# Mutating an antibody Fv against a DUF424 domain-containing protein

The target was a DUF424 domain-containing protein from unclassified Candidatus Bathyarchaeota: MSIKYSGTQAIVAICDEELLGKTLRDGRIVFHISEEFYGGQLMDVDTALEIAAQYSVVNMVGERVVSRAIELGMVHKAAVIRISGVPHAMILKTWL

The starting heavy (HC) and light (LC) variable domains, each numbered sequentially, were: VH: QVQLVQSGAEVKKPGASVKVSCKASGYTFTDYDINWMRQAPGQGLEWMGWIDTKNGKPTYADKFQGRVTFTLDTSISTAYMELSRLRSDDTAVYYCARGIESIDKEDEAKWGQGTLVTVSS VL: DVVMTQSPLSLPVTLGQPASISCRSSQSLYLFQDIYLLHWYLQKPGQSPQLLIYLASKRAWGVPDRFSGSGSGTDFTLKISRVEAEDVGVYYCMQSLDVPYTFGQGTKLEIK

The two are predicted to dock like this:
Amino acid sequence: MSIKYSGTQAIVAICDEELLGKTLRDGRIVFHISEEFYGGQLMDVDTALEIAAQYSVVNMVGERVVSRAIELGMVHKAAVIRISGVPHAMILKTWL
Amino acid sequence: QVQLVQSGAEVKKPGASVKVSCKASGYTFTDYDINWMRQAPGQGLEWMGWIDTKNGKPTYADKFQGRVTFTLDTSISTAYMELSRLRSDDTAVYYCARGIESIDKEDEAKWGQGTLVTVSS
Amino acid sequence: DVVMTQSPLSLPVTLGQPASISCRSSQSLYLFQDIYLLHWYLQKPGQSPQLLIYLASKRAWGVPDRFSGSGSGTDFTLKISRVEAEDVGVYYCMQSLDVPYTFGQGTKLEIK
């Protein structure tokens, strides 16, 4: 888990541990799971999501974190995008 | 059938206060934050701030510091905006709005119908 | 504060013709990856604003596909492929990257 800033927005980035630094390829889509963006403190999924629930901008990659976020009602399954079978989801509470 | 219904128009004198209500229906009130905006006659939109409906914590734009208060009554799914020490340049239509909470969901951004506040001597 | 500058401020258009509105921000609206916190609203005469486009390019629920948004960084565009009578009103861009959230001055679209 990491927390980054753009303007006044705090961005929580979470990925499953084994995905860090990997590049996902799905046709023309290339998605690099950057250590610079997703790298940070290692913790269990429930702890990460409990922290993330306090933020307006959350970016998640991986079956464990995304599946758990769906179970907790943080993310709707219809908003999940899969790249090479790896789920990706975002929480954005920043428009009206 | 998400709705935000605001209280009626008000006429105030300079130095008074006004409290605008915003009653939500058709969704779980505490799932969405409430933002407040205003629009002076013939002018553009101005963001005043927002309130977290889960914990009641407001954030105010610096311009309104010390004059505006956002509050909630979650038992009736209602948000309030109170503006004090009114001036003639506070004459505007005041809007509440809830935002969208997720990408590509059928969430509906929704604004209230607006509340005209007229400040005149 | 982030200054949002729209052009034109007045846009007379013939029915069925395309329309284009520009919005420029005083700083980048980049959040992460390909996400920009720039949104477009329409305020029809006598109505509250309604969301048209969010995240620069995504159409809000129920918005016709003749509306499209594009841009990145500091330069954004709203396009209407064929203007209809119901499109009359004032168009606003808004940024939500930096507090306070700020709106452009508005572009009044009218039918000639």

Every structure and outcome here reflects a computational prediction, not a laboratory measurement.

## Step 1. LC Tyr101

With leucine in place of LC Tyr101, interaction with the target was predicted to be disfavoured. The tyrosine, in CDR-L3, had hydrogen-bonded to target Gln9. Leucine, lacking a hydroxyl, found no lasting contact, and LC Phe32 also left target Val57. The starting design remained the parent sequence.

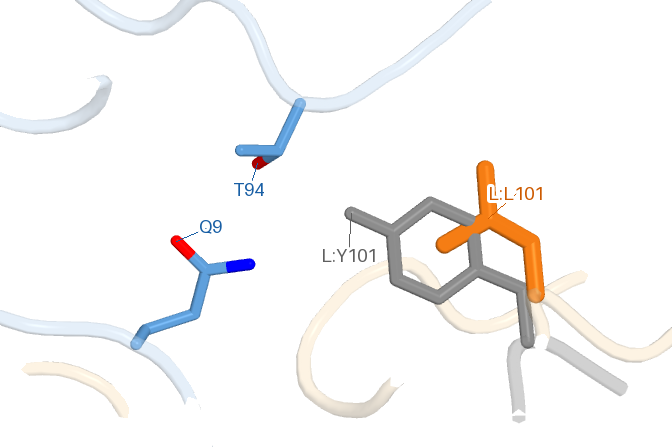
Leucine (orange) in place of LC Tyr101 (gray), with target Gln9 and Thr94 (blue). These views use one predicted model apiece and draw its polar contacts as dashes; the discussion ignores those that don't recur across predictions.

## Step 2. LC Ile35

For tryptophan in place of LC Ile35, computed binding was weakened relative to the parent sequence. Both side chains lay against target Met90 from CDR-L1, but other contacts disappeared, including LC Phe32 with target Val57 and HC Trp111 with target Leu96. The larger ring may have shifted the fit, and it was not kept.

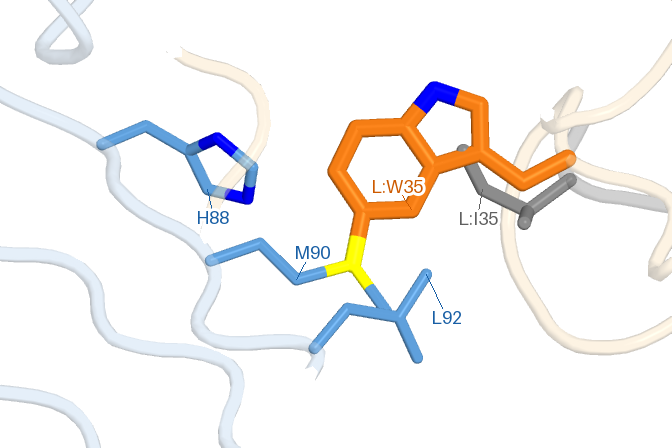
Tryptophan in place of LC Ile35, with target His88, Met90 and Leu92.

## Step 3. HC Asn35, HC Ser102 and LC Leu37

With phenylalanine in place of HC Asn35, tyrosine in place of HC Ser102 and histidine in place of LC Leu37, the antibody ended up a far weaker predicted binder. The CDR-H1 asparagine had touched target Leu96, the CDR-H3 serine had grazed target Leu92 and Trp95, and the CDR-L1 leucine had met target Gln9. The variant could not be placed reliably, so no new contacts explained the loss. It was dropped.

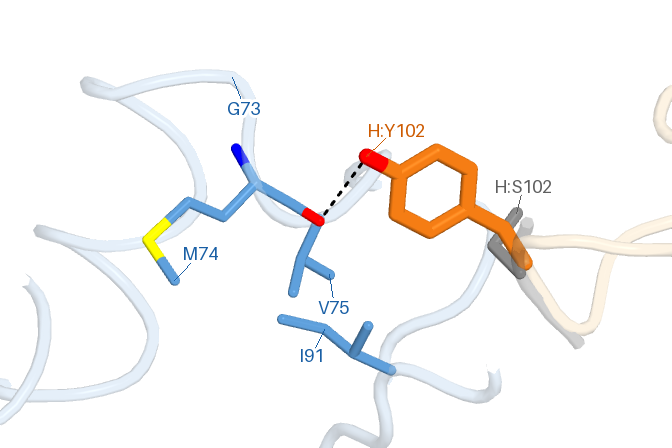
Tyrosine in place of HC Ser102, with target Gly73, Met74, Val75 and Ile91.

## Step 4. HC Gly99 and HC Glu101

With serine in place of HC Gly99 and aspartate in place of HC Glu101, the modelled interaction was favoured. In CDR-H3, serine brushed target Trp95 and Leu96 as glycine had, and also reached Lys93. The shorter aspartate still touched that lysine but lost the salt bridge, while LC Asp98 gained contact with target Gly7. These shifts did not clearly explain the gain. Both mutations entered the parent sequence.

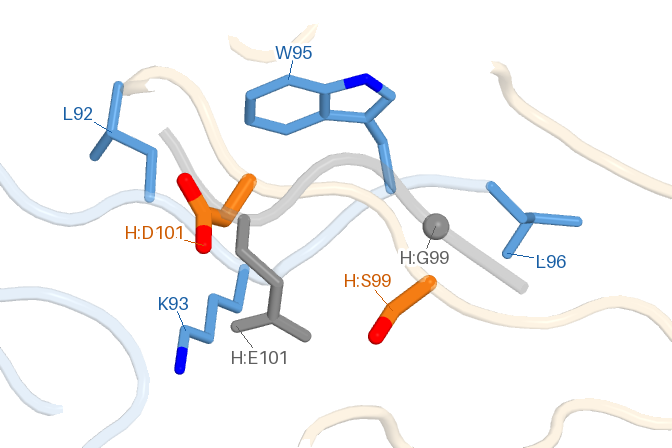
Serine and aspartate in place of HC Gly99 and Glu101, with target Leu92, Lys93, Trp95 and Leu96.

## Step 5. HC Asp33 and HC Asn35

For serine in place of HC Asp33 and aspartate in place of HC Asn35, predicted binding fell far below that of the parent sequence. In CDR-H1, position 33 had no stable contact either way, whereas position 35 lost target Leu96. A negative charge may suit that hydrophobic, chain-ending residue poorly, although neither mutation was tested alone. Both were discarded.

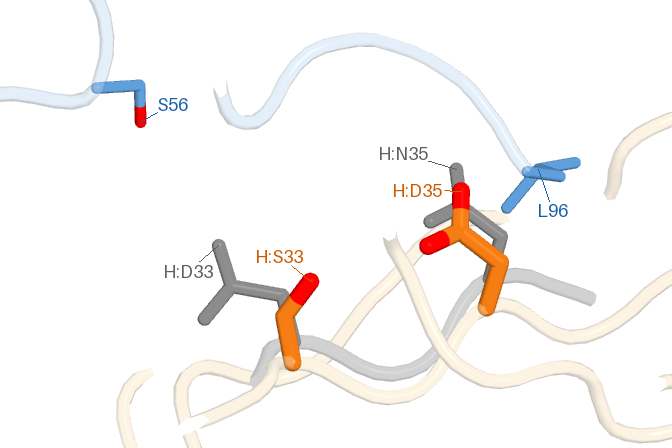
Serine and aspartate in place of HC Asp33 and Asn35, with target Ser56 and Leu96.

## Step 6. LC Tyr54

With asparagine in place of LC Tyr54, the antibody was expected to bind much like the parent sequence, which was retained. The framework tyrosine had rested against target Trp95, while asparagine made no persistent contact. Elsewhere, HC Asp101 gained a hydrogen bond to the target Leu92 backbone and LC Asp98 left target Gly7. The aromatic contact appeared dispensable or readily offset.

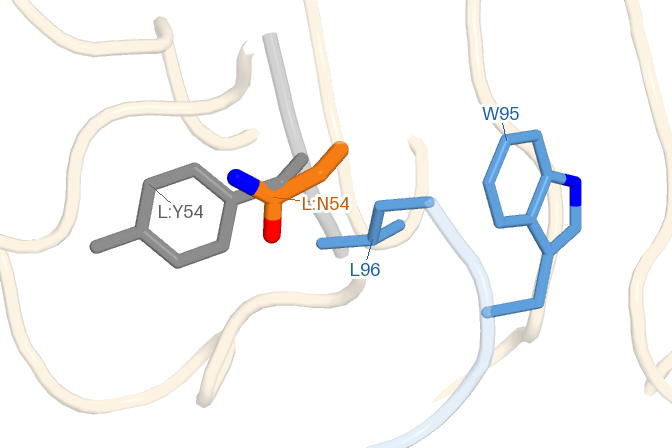
Asparagine in place of LC Tyr54, with target Trp95 and Leu96.

## Step 7. HC Arg98, HC Ser99 and LC Leu31

With tyrosines in place of HC Arg98 and Ser99, and asparagine in place of LC Leu31, interaction was predicted to be strongly disfavoured. The CDR-H3 residues had only skimmed the target's tail, while the CDR-L1 leucine had lain against target Gln9 and Ile11. No dependable complex emerged, leaving crowding or lost hydrophobic contact as conjectures. The parent sequence stood.

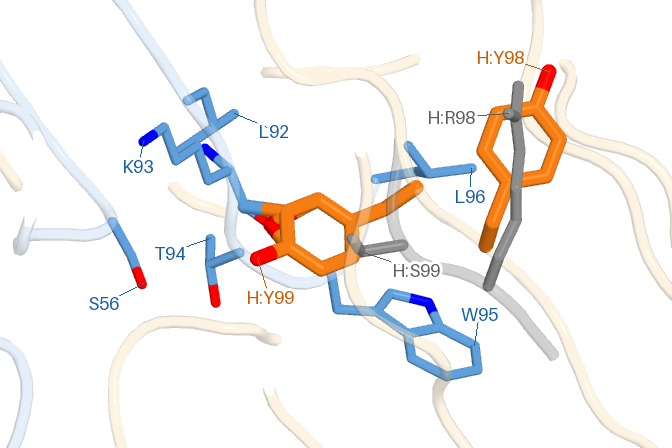
Tyrosines in place of HC Arg98 and Ser99, with target Ser56 and Leu92 through Leu96.

## Step 8. LC Ser96

For arginine in place of LC Ser96, computed binding was greatly weakened. The CDR-L3 serine had hydrogen-bonded to target Gln9 and Thr94 and touched Trp95. Arginine bonded to target Gln9, Lys93 and Thr94, but LC Gln33 lost its hydrogen bonds to target Tyr38 and Asn59. Accommodating the long side chain probably disturbed the wider interface, so serine stayed.

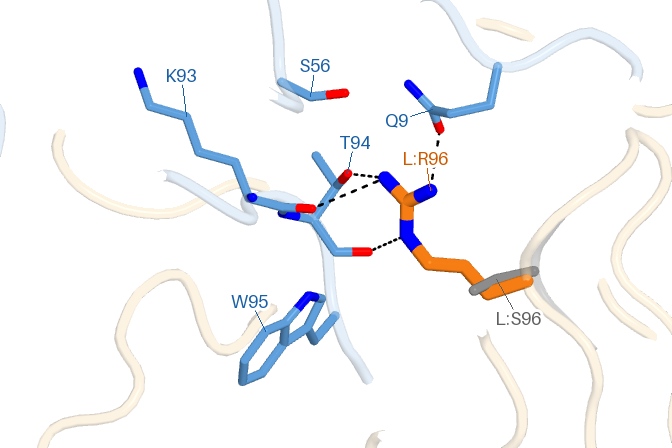
Arginine in place of LC Ser96, with target Gln9, Lys93, Thr94 and Trp95.

## Step 9. HC Arg98 and LC Phe32

With methionine in place of HC Arg98 and asparagine in place of LC Phe32, the antibody became a much weaker predicted binder. The CDR-L1 phenylalanine had covered a largely hydrophobic patch of target Ile11, Phe37, Val57, Asn59, Met90 and Leu92. Asparagine kept only Ile11 and Phe37, plus a hydrogen bond to Asn59. Lost packing seemed the likelier cause, but methionine, which gave up a faint contact with target Leu96, could have contributed. Neither was kept.

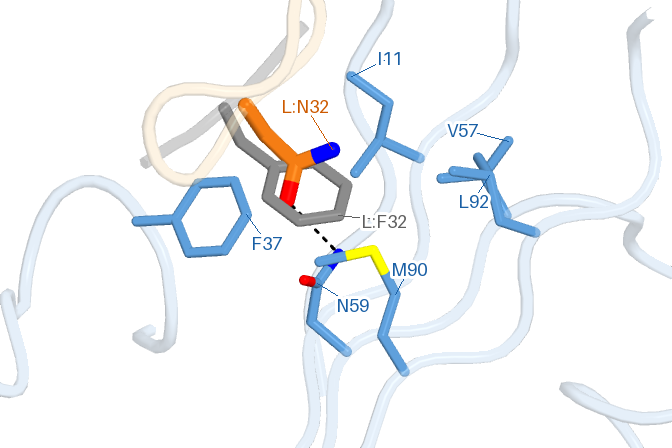
Asparagine in place of LC Phe32, with target Ile11, Phe37, Val57, Asn59, Met90 and Leu92.

## Step 10. LC Leu55 and LC Leu97

With phenylalanine in place of LC Leu55 and proline in place of LC Leu97, the modelled interaction was heavily disfavoured. Position 55, in CDR-L2, still touched target Leu92. In CDR-L3, proline traded packing against target Ser6 and Gly7 and hydrogen bonds with Thr8 for a backbone bond to Gln9. Its ring may have reshaped the loop, though its effect was not isolated. The pair was rejected.

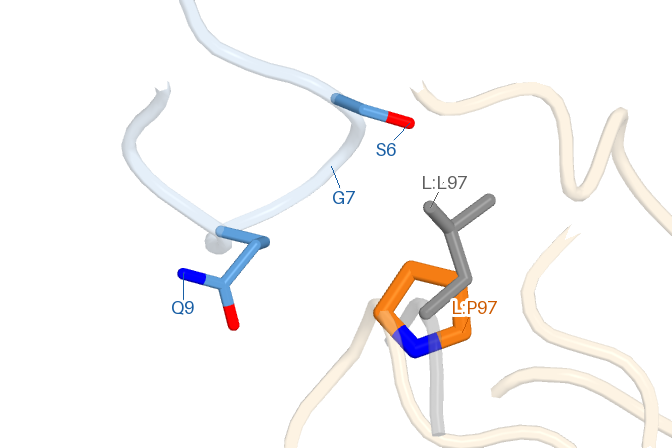
Proline in place of LC Leu97, with target Ser6, Gly7 and Gln9.

## Step 11. HC Asn35, LC Gln33 and LC Asp98

For tryptophans in place of HC Asn35, LC Gln33 and LC Asp98, predicted binding was weakened relative to the parent sequence. HC Trp35 spread across target Thr94, Trp95 and Leu96. LC Trp33 replaced hydrogen bonds to target Asn59 and His88 with packing, and LC Trp98 lost the bond to the target Thr8 backbone. The added surface apparently did not repay the lost polar contacts, and the variant was set aside.

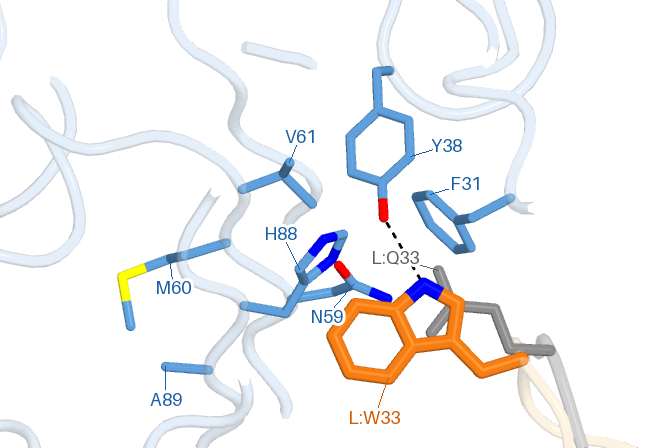
Tryptophan in place of LC Gln33, with target Phe31, Tyr38, Asn59 and His88.

## Step 12. LC Tyr54 and LC Asp98

With valine in place of LC Tyr54 and methionine in place of LC Asp98, interaction was computed to be disfavoured. Valine lost target Trp95 and scarcely reached Thr94. Methionine lay against target Gly7 and Thr8 without aspartate's hydrogen bond. Since step 6 had tolerated losing the tyrosine, suspicion fell on methionine, although valine need not behave like asparagine. Neither was retained.

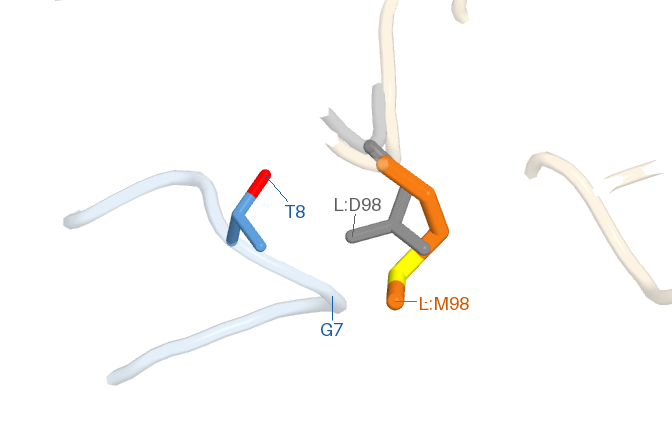
Methionine in place of LC Asp98, with target Gly7 and Thr8.

## Step 13. HC Ile100

With glycine in place of HC Ile100, the antibody ended up a stronger predicted binder. This CDR-H3 position lost its packing against target Trp95 but kept their backbone hydrogen bond. HC Ala109 now met that tryptophan, and HC Asp31 and Tyr32 reached target Lys93, although some LC contacts lapsed. Removing the branched side chain may have let the tail settle better. Glycine joined the parent sequence.

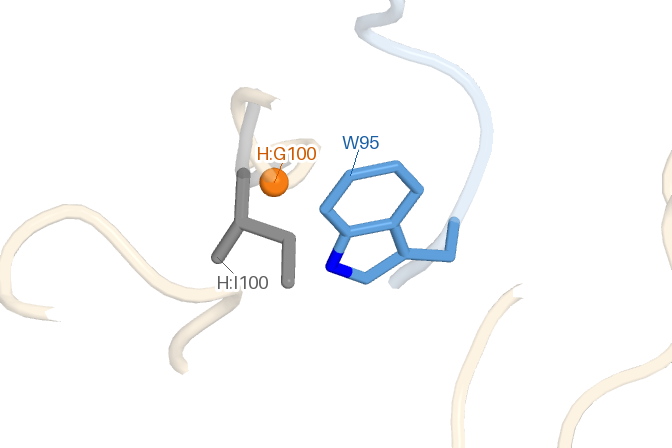
Glycine in place of HC Ile100, with target Trp95.

## Step 14. HC Asp101, HC Ile103 and LC Leu97

With arginine in place of HC Asp101, proline in place of HC Ile103 and histidine in place of LC Leu97, interaction was predicted to be favoured. Arginine left target Lys93, hydrogen-bonded to the Met74 backbone and took over the backbone bond to Leu92 from HC Ser102. Proline exchanged target His76 for the hydrophobic Met90 and Leu92. Histidine kept leucine's contacts and added a hydrogen bond to target Ser6. Any of these could have helped, and all were carried forward.

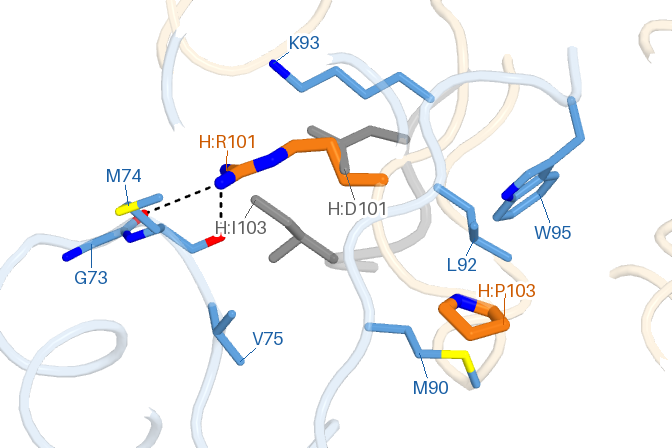
Arginine and proline in place of HC Asp101 and Ile103, with target Met74, Met90, Leu92 and Lys93.

## Step 15. HC Asp33

For methionine in place of HC Asp33, computed binding was essentially unchanged from the parent sequence. Methionine lay against target Lys93, which the CDR-H1 aspartate had only grazed. CDR-H3 gained contacts with target Ala79, Lys93 and Trp95, but HC Arg101 lost its bond to target Met74. Gains and losses seemingly cancelled, and aspartate stayed.

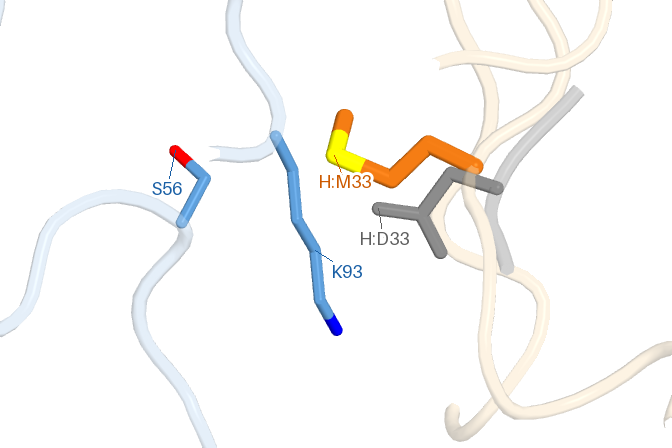
Methionine in place of HC Asp33, with target Ser56 and Lys93.

## What the predictions favoured

The best design came from step 14 and carried HC Ser99, Gly100, Arg101 and Pro103 with LC His97. Its predicted binding far exceeded that of the starting design, and its interface was modelled with confidence.

Its sequence was: VH: QVQLVQSGAEVKKPGASVKVSCKASGYTFTDYDINWMRQAPGQGLEWMGWIDTKNGKPTYADKFQGRVTFTLDTSISTAYMELSRLRSDDTAVYYCARSGRSPDKEDEAKWGQGTLVTVSS VL: DVVMTQSPLSLPVTLGQPASISCRSSQSLYLFQDIYLLHWYLQKPGQSPQLLIYLASKRAWGVPDRFSGSGSGTDFTLKISRVEAEDVGVYYCMQSHDVPYTFGQGTKLEIK

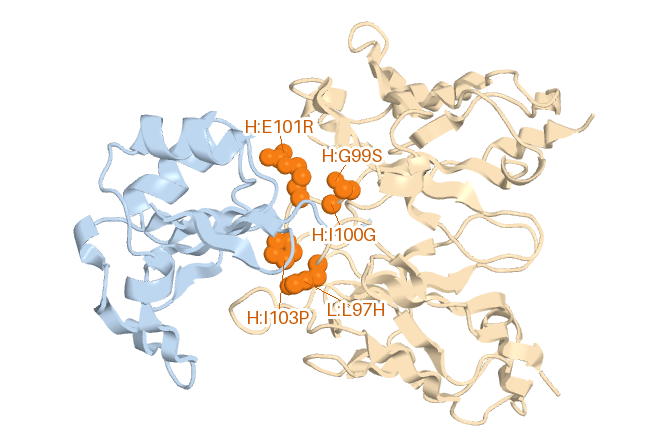
The final complex, with the target pale blue, the antibody pale orange and side chains differing from the start as orange spheres.

The predictions favoured a binder that enclosed the target's tail, Thr94 through Leu96, using HC Asn35, Met37 and Trp111 with LC His39, Tyr41 and Met94. Small residues suited HC position 100 and LC position 96. The target's hydrophobic strand surface was best served by aromatic LC Phe32 and moderately sized LC Ile35, with polar LC Gln33 bonding to target Tyr38 and Asn59. HC Arg101, HC Pro103 and LC His97 were favoured as a group, supplying hydrogen bonds and compact nonpolar packing.

The predictions argued against extra bulk at LC positions 35 and 96 and against leucine at LC position 101. Variants with acidic or aromatic residues at HC position 35, asparagine at LC position 32, proline at LC position 97 or large nonpolar residues at LC position 98 also fared poorly, though always alongside other mutations.